The target was a BrnT family toxin from an unclassified Mesorhizobium.

Target sequence: MAWILRSHHSFDFANAAIRLDDSEDFGEDRLVAIGLIGTGVHVMVYVERRYAIRVISLRKATRQEITDYVENL

Starting nanobody (VHH), numbered sequentially along the chain: QVQLQESGGGLVQAGGSLRLSCTASGRTSSINSMGWFRQAPGKEREFVATVDWKRGTTDYADSVKGRFTISRDNAKNTVYLQMNSLKPEDTAVYYCAAGVVSAGASEVPFNYWGQGTQVTVSS

Structure prediction before any mutation:
Amino acid sequence: MAWILRSHHSFDFANAAIRLDDSEDFGEDRLVAIGLIGTGVHVMVYVERRYAIRVISLRKATRQEITDYVENL
Amino acid sequence: QVQLQESGGGLVQAGGSLRLSCTASGRTSSINSMGWFRQAPGKEREFVATVDWKRGTTDYADSVKGRFTISRDNAKNTVYLQMNSLKPEDTAVYYCAAGVVSAGASEVPFNYWGQGTQVTVSS
Repeated sequence: MAWILRSHHSFDFANAAIRLDDSEDFGEDRLVAIGLIGTGVHVMVYVERRYAIRVISLRKATRQEITDYVENL
Repeated sequence: QVQLQESGGGLVQAGGSLRLSCTASGRTSSINSMGWFRQAPGKEREFVATVDWKRGTTDYADSVKGRFTISRDNAKNTVYLQMNSLKPEDTAVYYCAAGVVSAGASEVPFNYWGQGTQVTVSS
């Protein structure tokens, strides 16, 4: 039961659209990934580190973002 | 539910080369990054190299830059570590690791690990 619940909540990087967000607010490059968690399209803003990924935000995509995601793959 | 299997470790003389492999299986679509860590007896596990699975961006520990190269083969769900100009201080168990992001996480460490492969560099 627990493994099914965790599997349902994993972000699908293989099918995500990823872009660099190079805003100057922290001197570190942020990444924006649009992809699936389960059946829902989500937008994740994150930073890659040597030992971890720091998730800055994770939210459901807006309708426009879903449309853009579907039309580009 | 990712499984990692290392191979390629062994005994080599200083100055020699080895190539390690790590193959991922299971829910590999969720992998953000893969990497290599190592642990010598009596020491803390340390970072060696990492590669972002989708973007291909790499990072290396200072102690291995110029000697080690991480690469990936996405079709085989495999990451490699080419180790050249090996030194006795490279002797360690080398661990493959993968990072997967779950909903609700604010920081996601490497959360899947292989069982490790021994690399021994004799002088």

Every structure and outcome here reflects a computed prediction of the interface, not a laboratory measurement.

## Trial 1: N32G/Y112R

The interface with N32G/Y112R was predicted to be worse than that of the reference, the best design so far and at this point the starting nanobody. Binder N32 in CDR1 had rested against target F13 and I53, while Y112 in CDR3 had no steady contact. The variant could not be placed confidently. Glycine may have removed useful packing, but the two effects were not separated.

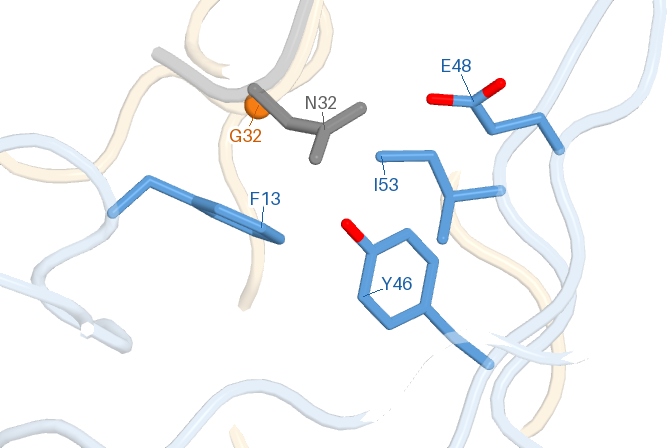
Close-up of N32G with target F13, Y46, E48 and I53, showing the old side chain in gray, the new in orange and the target's residues in blue. Only one of the repeated predictions is pictured each time, with dashes for its possible hydrogen bonds; the discussion ignores those that don't recur across predictions.

## Trial 2: R27K/K54R

Predicted affinity after R27K/K54R stood below that of the reference. Binder R27 in CDR1 had packed against target S7 and hydrogen-bonded to its backbone. K54 in CDR2 had bonded to the backbone of target A14 and A16 and leaned on I18. No reliable pose emerged. Both swaps kept the charge, suggesting that side-chain geometry mattered at one site or both.

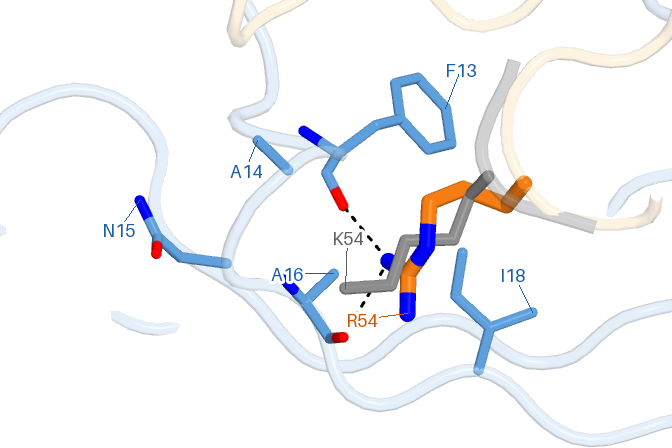
K54R with target F13, A14, N15, A16 and I18.

## Trial 3: S29W

Due to S29W, the modelled interaction was undermined. Binder S29 in CDR1 had paired backbone to backbone with target F13 and A14, and the variant's placement was uncertain. Such pairing holds the chains close and may have left too little room for an indole ring.

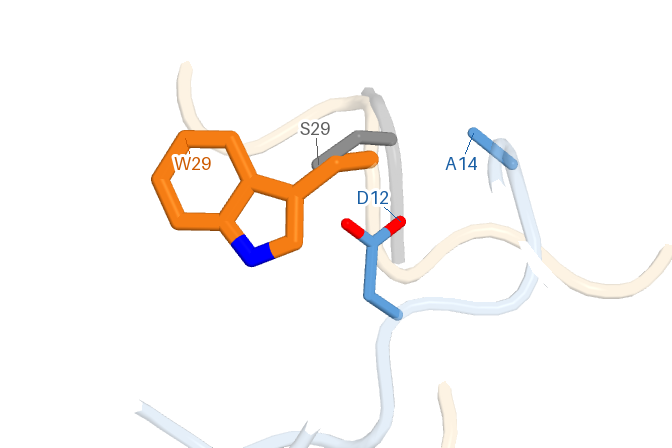
S29W with target D12 and A14.

## Trial 4: Y112N

As a result of Y112N, predicted affinity was about unchanged, and the reference was kept. Neither residue at this CDR3 position held a steady target contact, which probably explained the tolerance. Binder F110 gained a main-chain hydrogen bond with target Y51, without evident benefit.

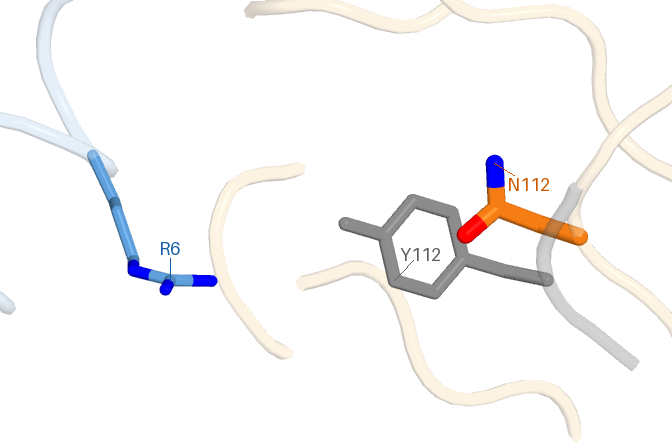
Y112N with target R6.

## Trial 5: P109M

The call for P109M was that predicted binding went down. Binder P109 in CDR3 had only grazed target Y51 and A52, and the variant had no dependable pose, so contacts did not explain the drop. Proline restricts the backbone and may have held the loop in shape.

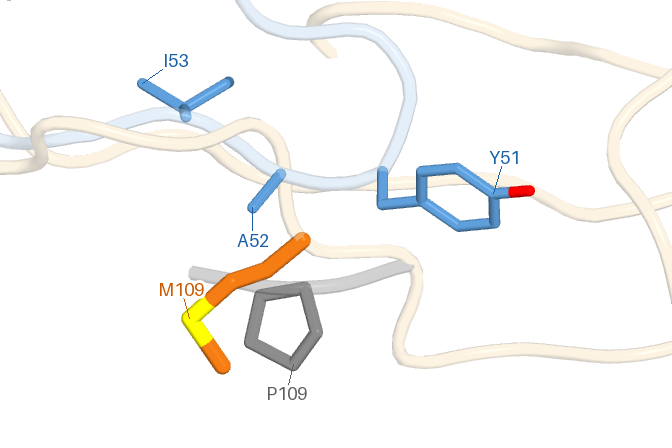
P109M laid onto the reference pose, with target Y51, A52 and I53.

## Trial 6: R55E/P109W

With R55E/P109W installed, the nanobody was predicted to be an inferior binder. Its R55 in CDR2 had formed a salt bridge with target E48 and lain against I18 and L31. The new contacts could not be assigned. Glutamate would be expected to repel E48, but replacing the lightly touching P109 could also have contributed.

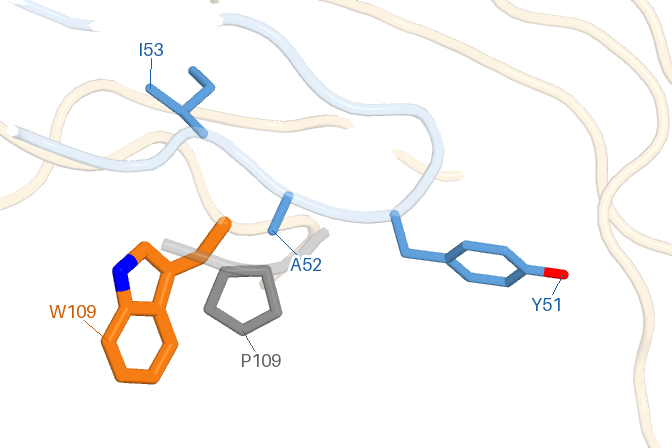
P109W laid onto the reference pose, with target Y51, A52 and I53.

## Trial 7: R55K

The computed interface for R55K was worse than that of the reference, and no trustworthy pose came with it. Positive charge alone was apparently insufficient at binder position 55. Arginine's longer reach and flat guanidinium group may have let it pair with target E48 while also covering I18 and L31.

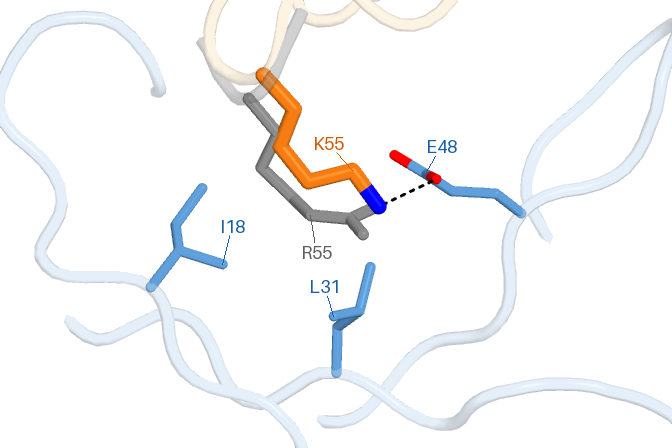
R55K with target I18, L31 and E48.

## Trial 8: V108I

Expected affinity after V108I fell below that of the reference. Binder V108 in CDR3 had made a backbone-to-backbone hydrogen bond with target I53, whereas the variant's binding mode was unresolved. Isoleucine offers the same backbone groups, so its extra carbon may have crowded the pairing.

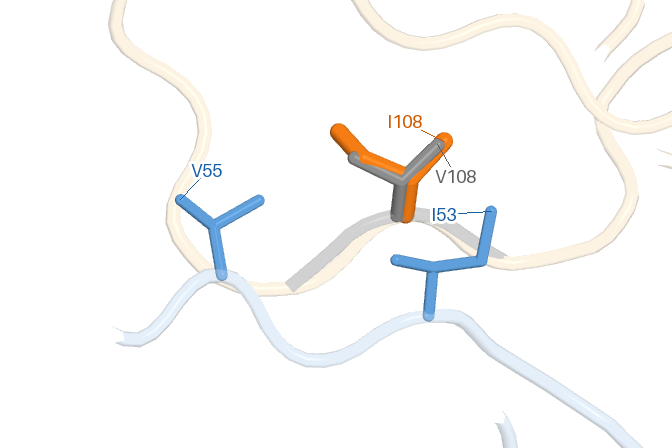
V108I with target I53 and V55.

## Trial 9: D59Y

Due to D59Y, the predicted interaction weakened. Binder D59 in CDR2 had formed a salt bridge with target R50, and the variant could not be positioned with confidence. Neutral tyrosine cannot supply that charge pair, a likely reason for the loss.

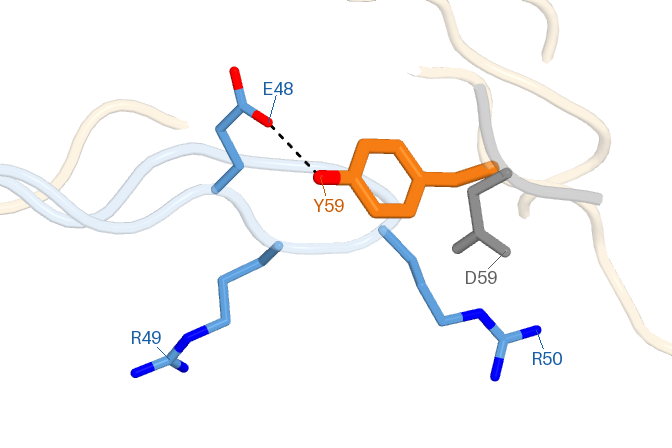
D59Y with target E48, R49 and R50.

## Trial 10: D52N

As a result of D52N, predicted affinity rose greatly, and the variant became the reference. Binder D52 in CDR2 had pressed against target E48, putting two negative charges close together. N52 hydrogen-bonded to E48 instead. Asparagine is nearly the same size as aspartate but is neutral and can donate hydrogen bonds, so it probably turned repulsion into attraction without needing more room.

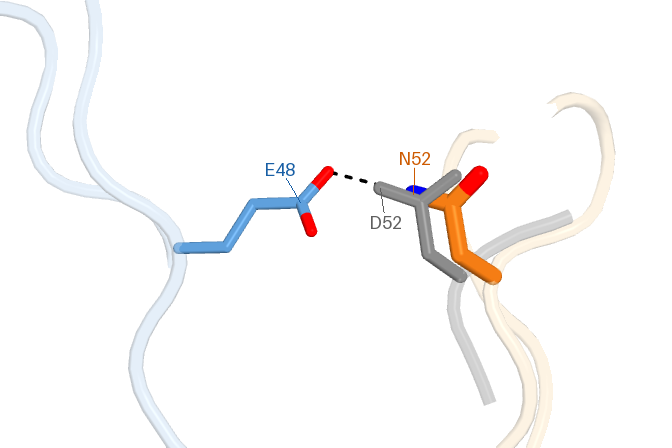
D52N with target E48.

## Trial 11: S106R/V108A

The prediction for S106R/V108A was that binding went sharply down from the D52N reference. In CDR3, binder S106 and V108 had paired their backbones with those of target V55 and I53, respectively. No credible pose remained. A bulky charge at 106, or loss of the strand-favoring valine at 108, may have upset this pairing.

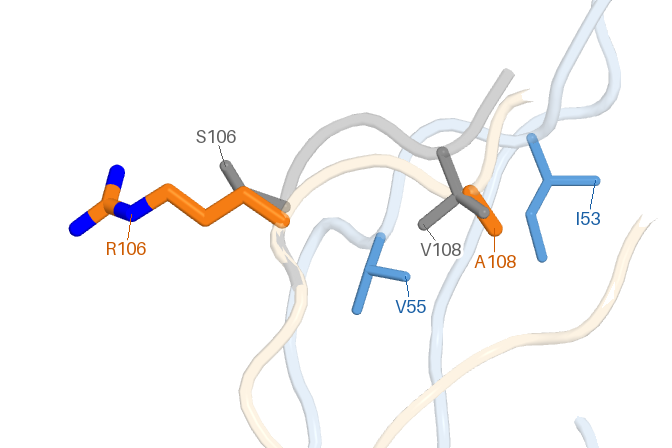
S106R/V108A with target I53 and V55.

## Trial 12: G104N

With G104N installed, the nanobody was expected to be a poorer binder. Its G104 in CDR3 had brushed target L58, while N104 found no steady partner and binder A103 gained packing against target I37. These changes did not account for the result. The loop may have needed a backbone conformation that glycine adopts more easily.

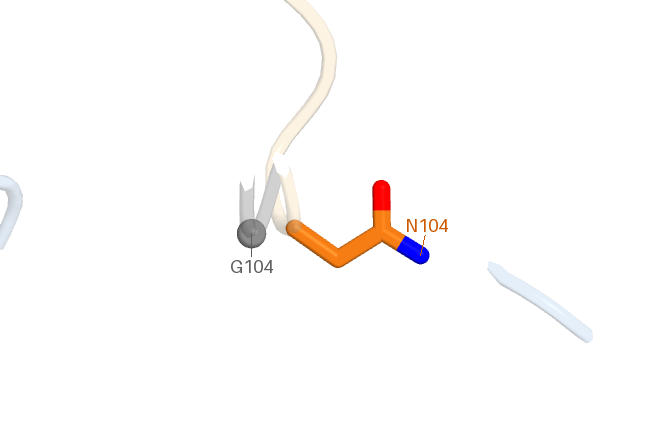
G104N, with no target residue close enough to be drawn.

## Trial 13: S102R/G104N

The interface for S102R/G104N was predicted to be far worse than that of the reference. In CDR3, binder S102 had skimmed target H9 and S10, as G104 had L58, and the variant gave no reliable complex. The drop exceeded that for G104N alone, suggesting that S102R added a cost in this combination.

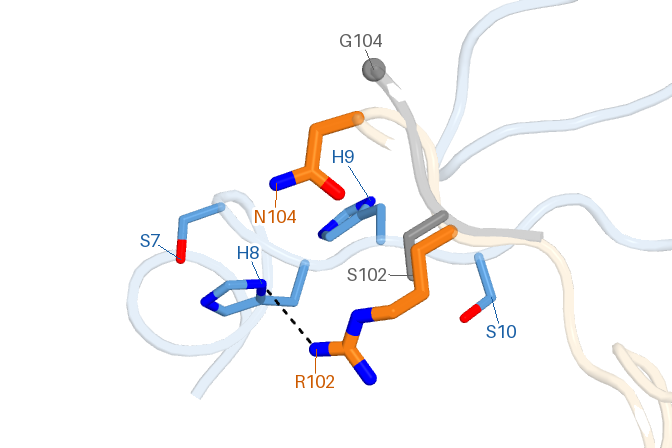
S102R/G104N with target S7, H8, H9 and S10.

## Trial 14: V101I

Modelled affinity after V101I stood far below that of the reference. Binder V101 in CDR3 had shared a backbone hydrogen bond with target F11 and nestled against F13 and I53. The variant's pose was uncertain. So large a penalty for one added carbon suggested a hydrophobic site that valine already filled.

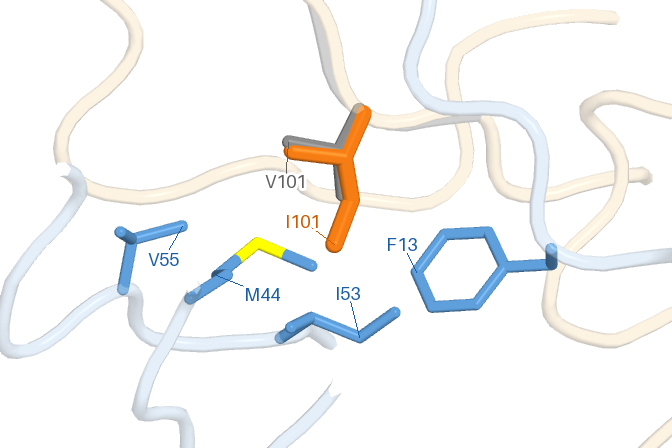
V101I with target F13, M44, I53 and V55.

## Trial 15: S33R

Due to S33R, the predicted interaction was reinforced, and the reference now carried S33R/D52N. Binder S33 in CDR1 had made no steady contact, but R33 hydrogen-bonded to the backbone of target R49 and A52. Arginine's length and several donor groups probably let it reach carbonyls that serine could not. Binder A103 and E107 also regained packing seen in the starting design, against target I37 and A52, respectively.

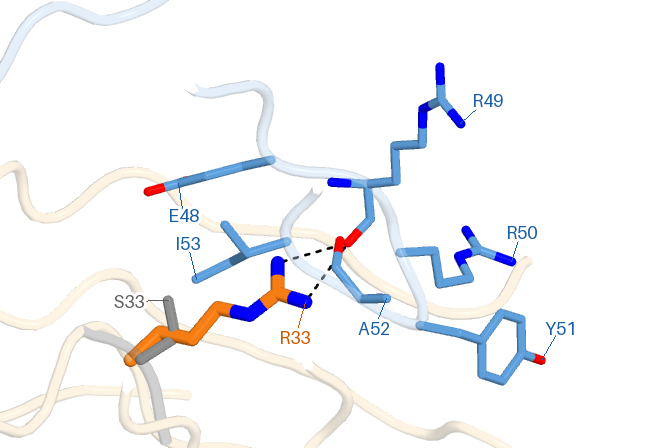
S33R with target E48, R49, R50, Y51, A52 and I53.

## Trial 16: D59W

As a result of D59W, much predicted affinity was lost. Binder W59 lay against target E48 and R50, but the salt bridge to R50 was gone. So were the hydrogen bonds from binder N32 to target E48 and from binder R33 to target A52, and the packing of binder F37 against target Y51. As with D59Y, an aromatic ring seemed a poor substitute for the charge, and its bulk may have shifted nearby contacts.

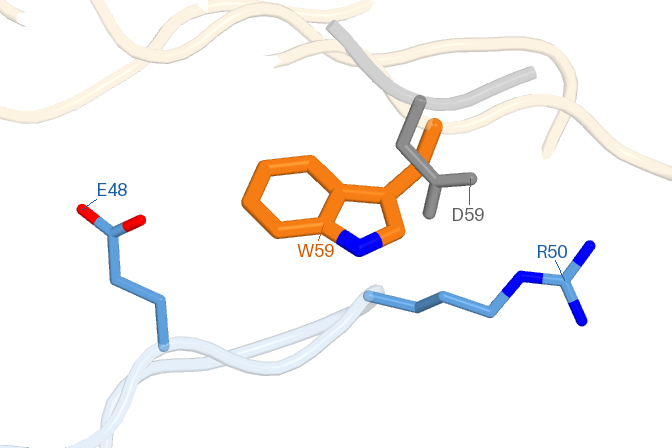
D59W with target E48 and R50.

## Trial 17: S30T/S102R

The call for S30T/S102R was that predicted binding went up, and both mutations were carried forward. Binder S30 in CDR1 had only grazed target S10 through F13, whereas T30 packed against S10 and F11. R102 in CDR3 touched target H9 and S10 as lightly as serine had, and also brushed S7. The contacts pointed to threonine's added methyl group, but neither mutation was tested alone. S102R was at least tolerated here, with G104 intact.

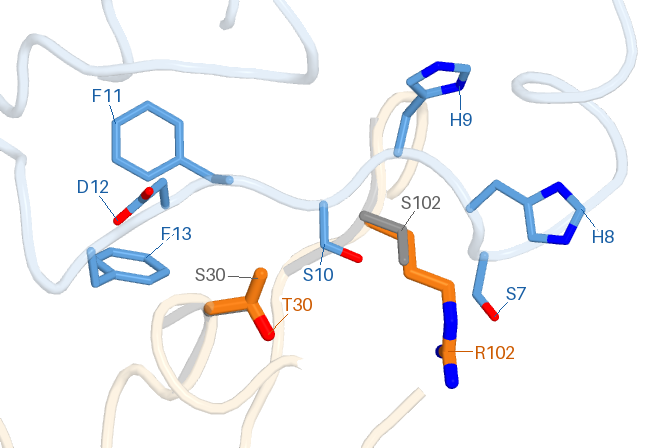
S30T/S102R with target S7 through F13.

## Overall best design

The best design carried S30T/S33R/D52N/S102R. It was predicted to bind far better than the starting nanobody, with a confidently modelled interface.

Final sequence: QVQLQESGGGLVQAGGSLRLSCTASGRTSTINRMGWFRQAPGKEREFVATVNWKRGTTDYADSVKGRFTISRDNAKNTVYLQMNSLKPEDTAVYYCAAGVVRAGASEVPFNYWGQGTQVTVSS

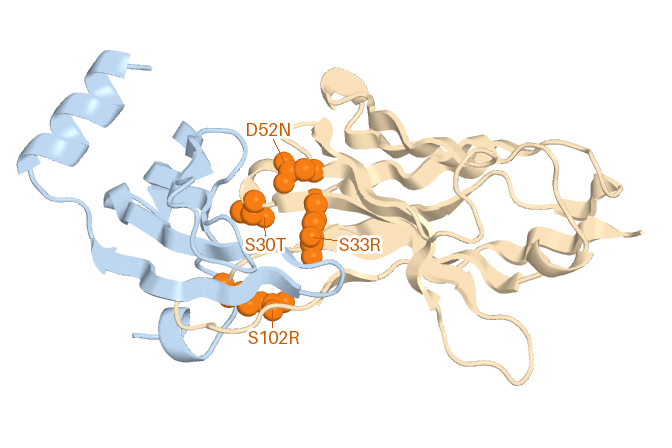
The whole final complex, with the target in pale blue, the binder in pale orange and the side chains that differ from the start as orange spheres.

## What this target wants from a binder

The predictions favored complementary charges and hydrogen bonds around target E48 and R50. E48 was best met by a neutral donor, asparagine, at binder position 52, alongside binder N32 and R55, while R50 favored aspartate at 59. A long donor, arginine, at binder position 33 reached the backbone of target R49 and A52.

Backbone pairing carried much of the remaining interface: binder S29, V101 and A103 paired with the target's H9 to A14 loop, and binder S106 and V108 with the target strand at V55 and I53. Compact side chains were favored here, particularly serine at 29 and valine at 101 and 108, with glycine at 104 and proline at 109 possibly shaping CDR3. Binder T30 added packing against the target loop, though its benefit was seen only together with R102. Binder K54 bonded to the backbone of target A14 and A16, and the binder's aromatic F37, F47 and F110 packed around target Y51.

The predictions argued against an acidic residue facing target E48, lysine at binder position 55, aromatic rings at 59, added bulk at 29, 101 or 108, and replacement of G104 or P109. Even conservative swaps were costly at several existing contacts, while the largest predicted gain came from relieving a charge conflict with almost no change in size.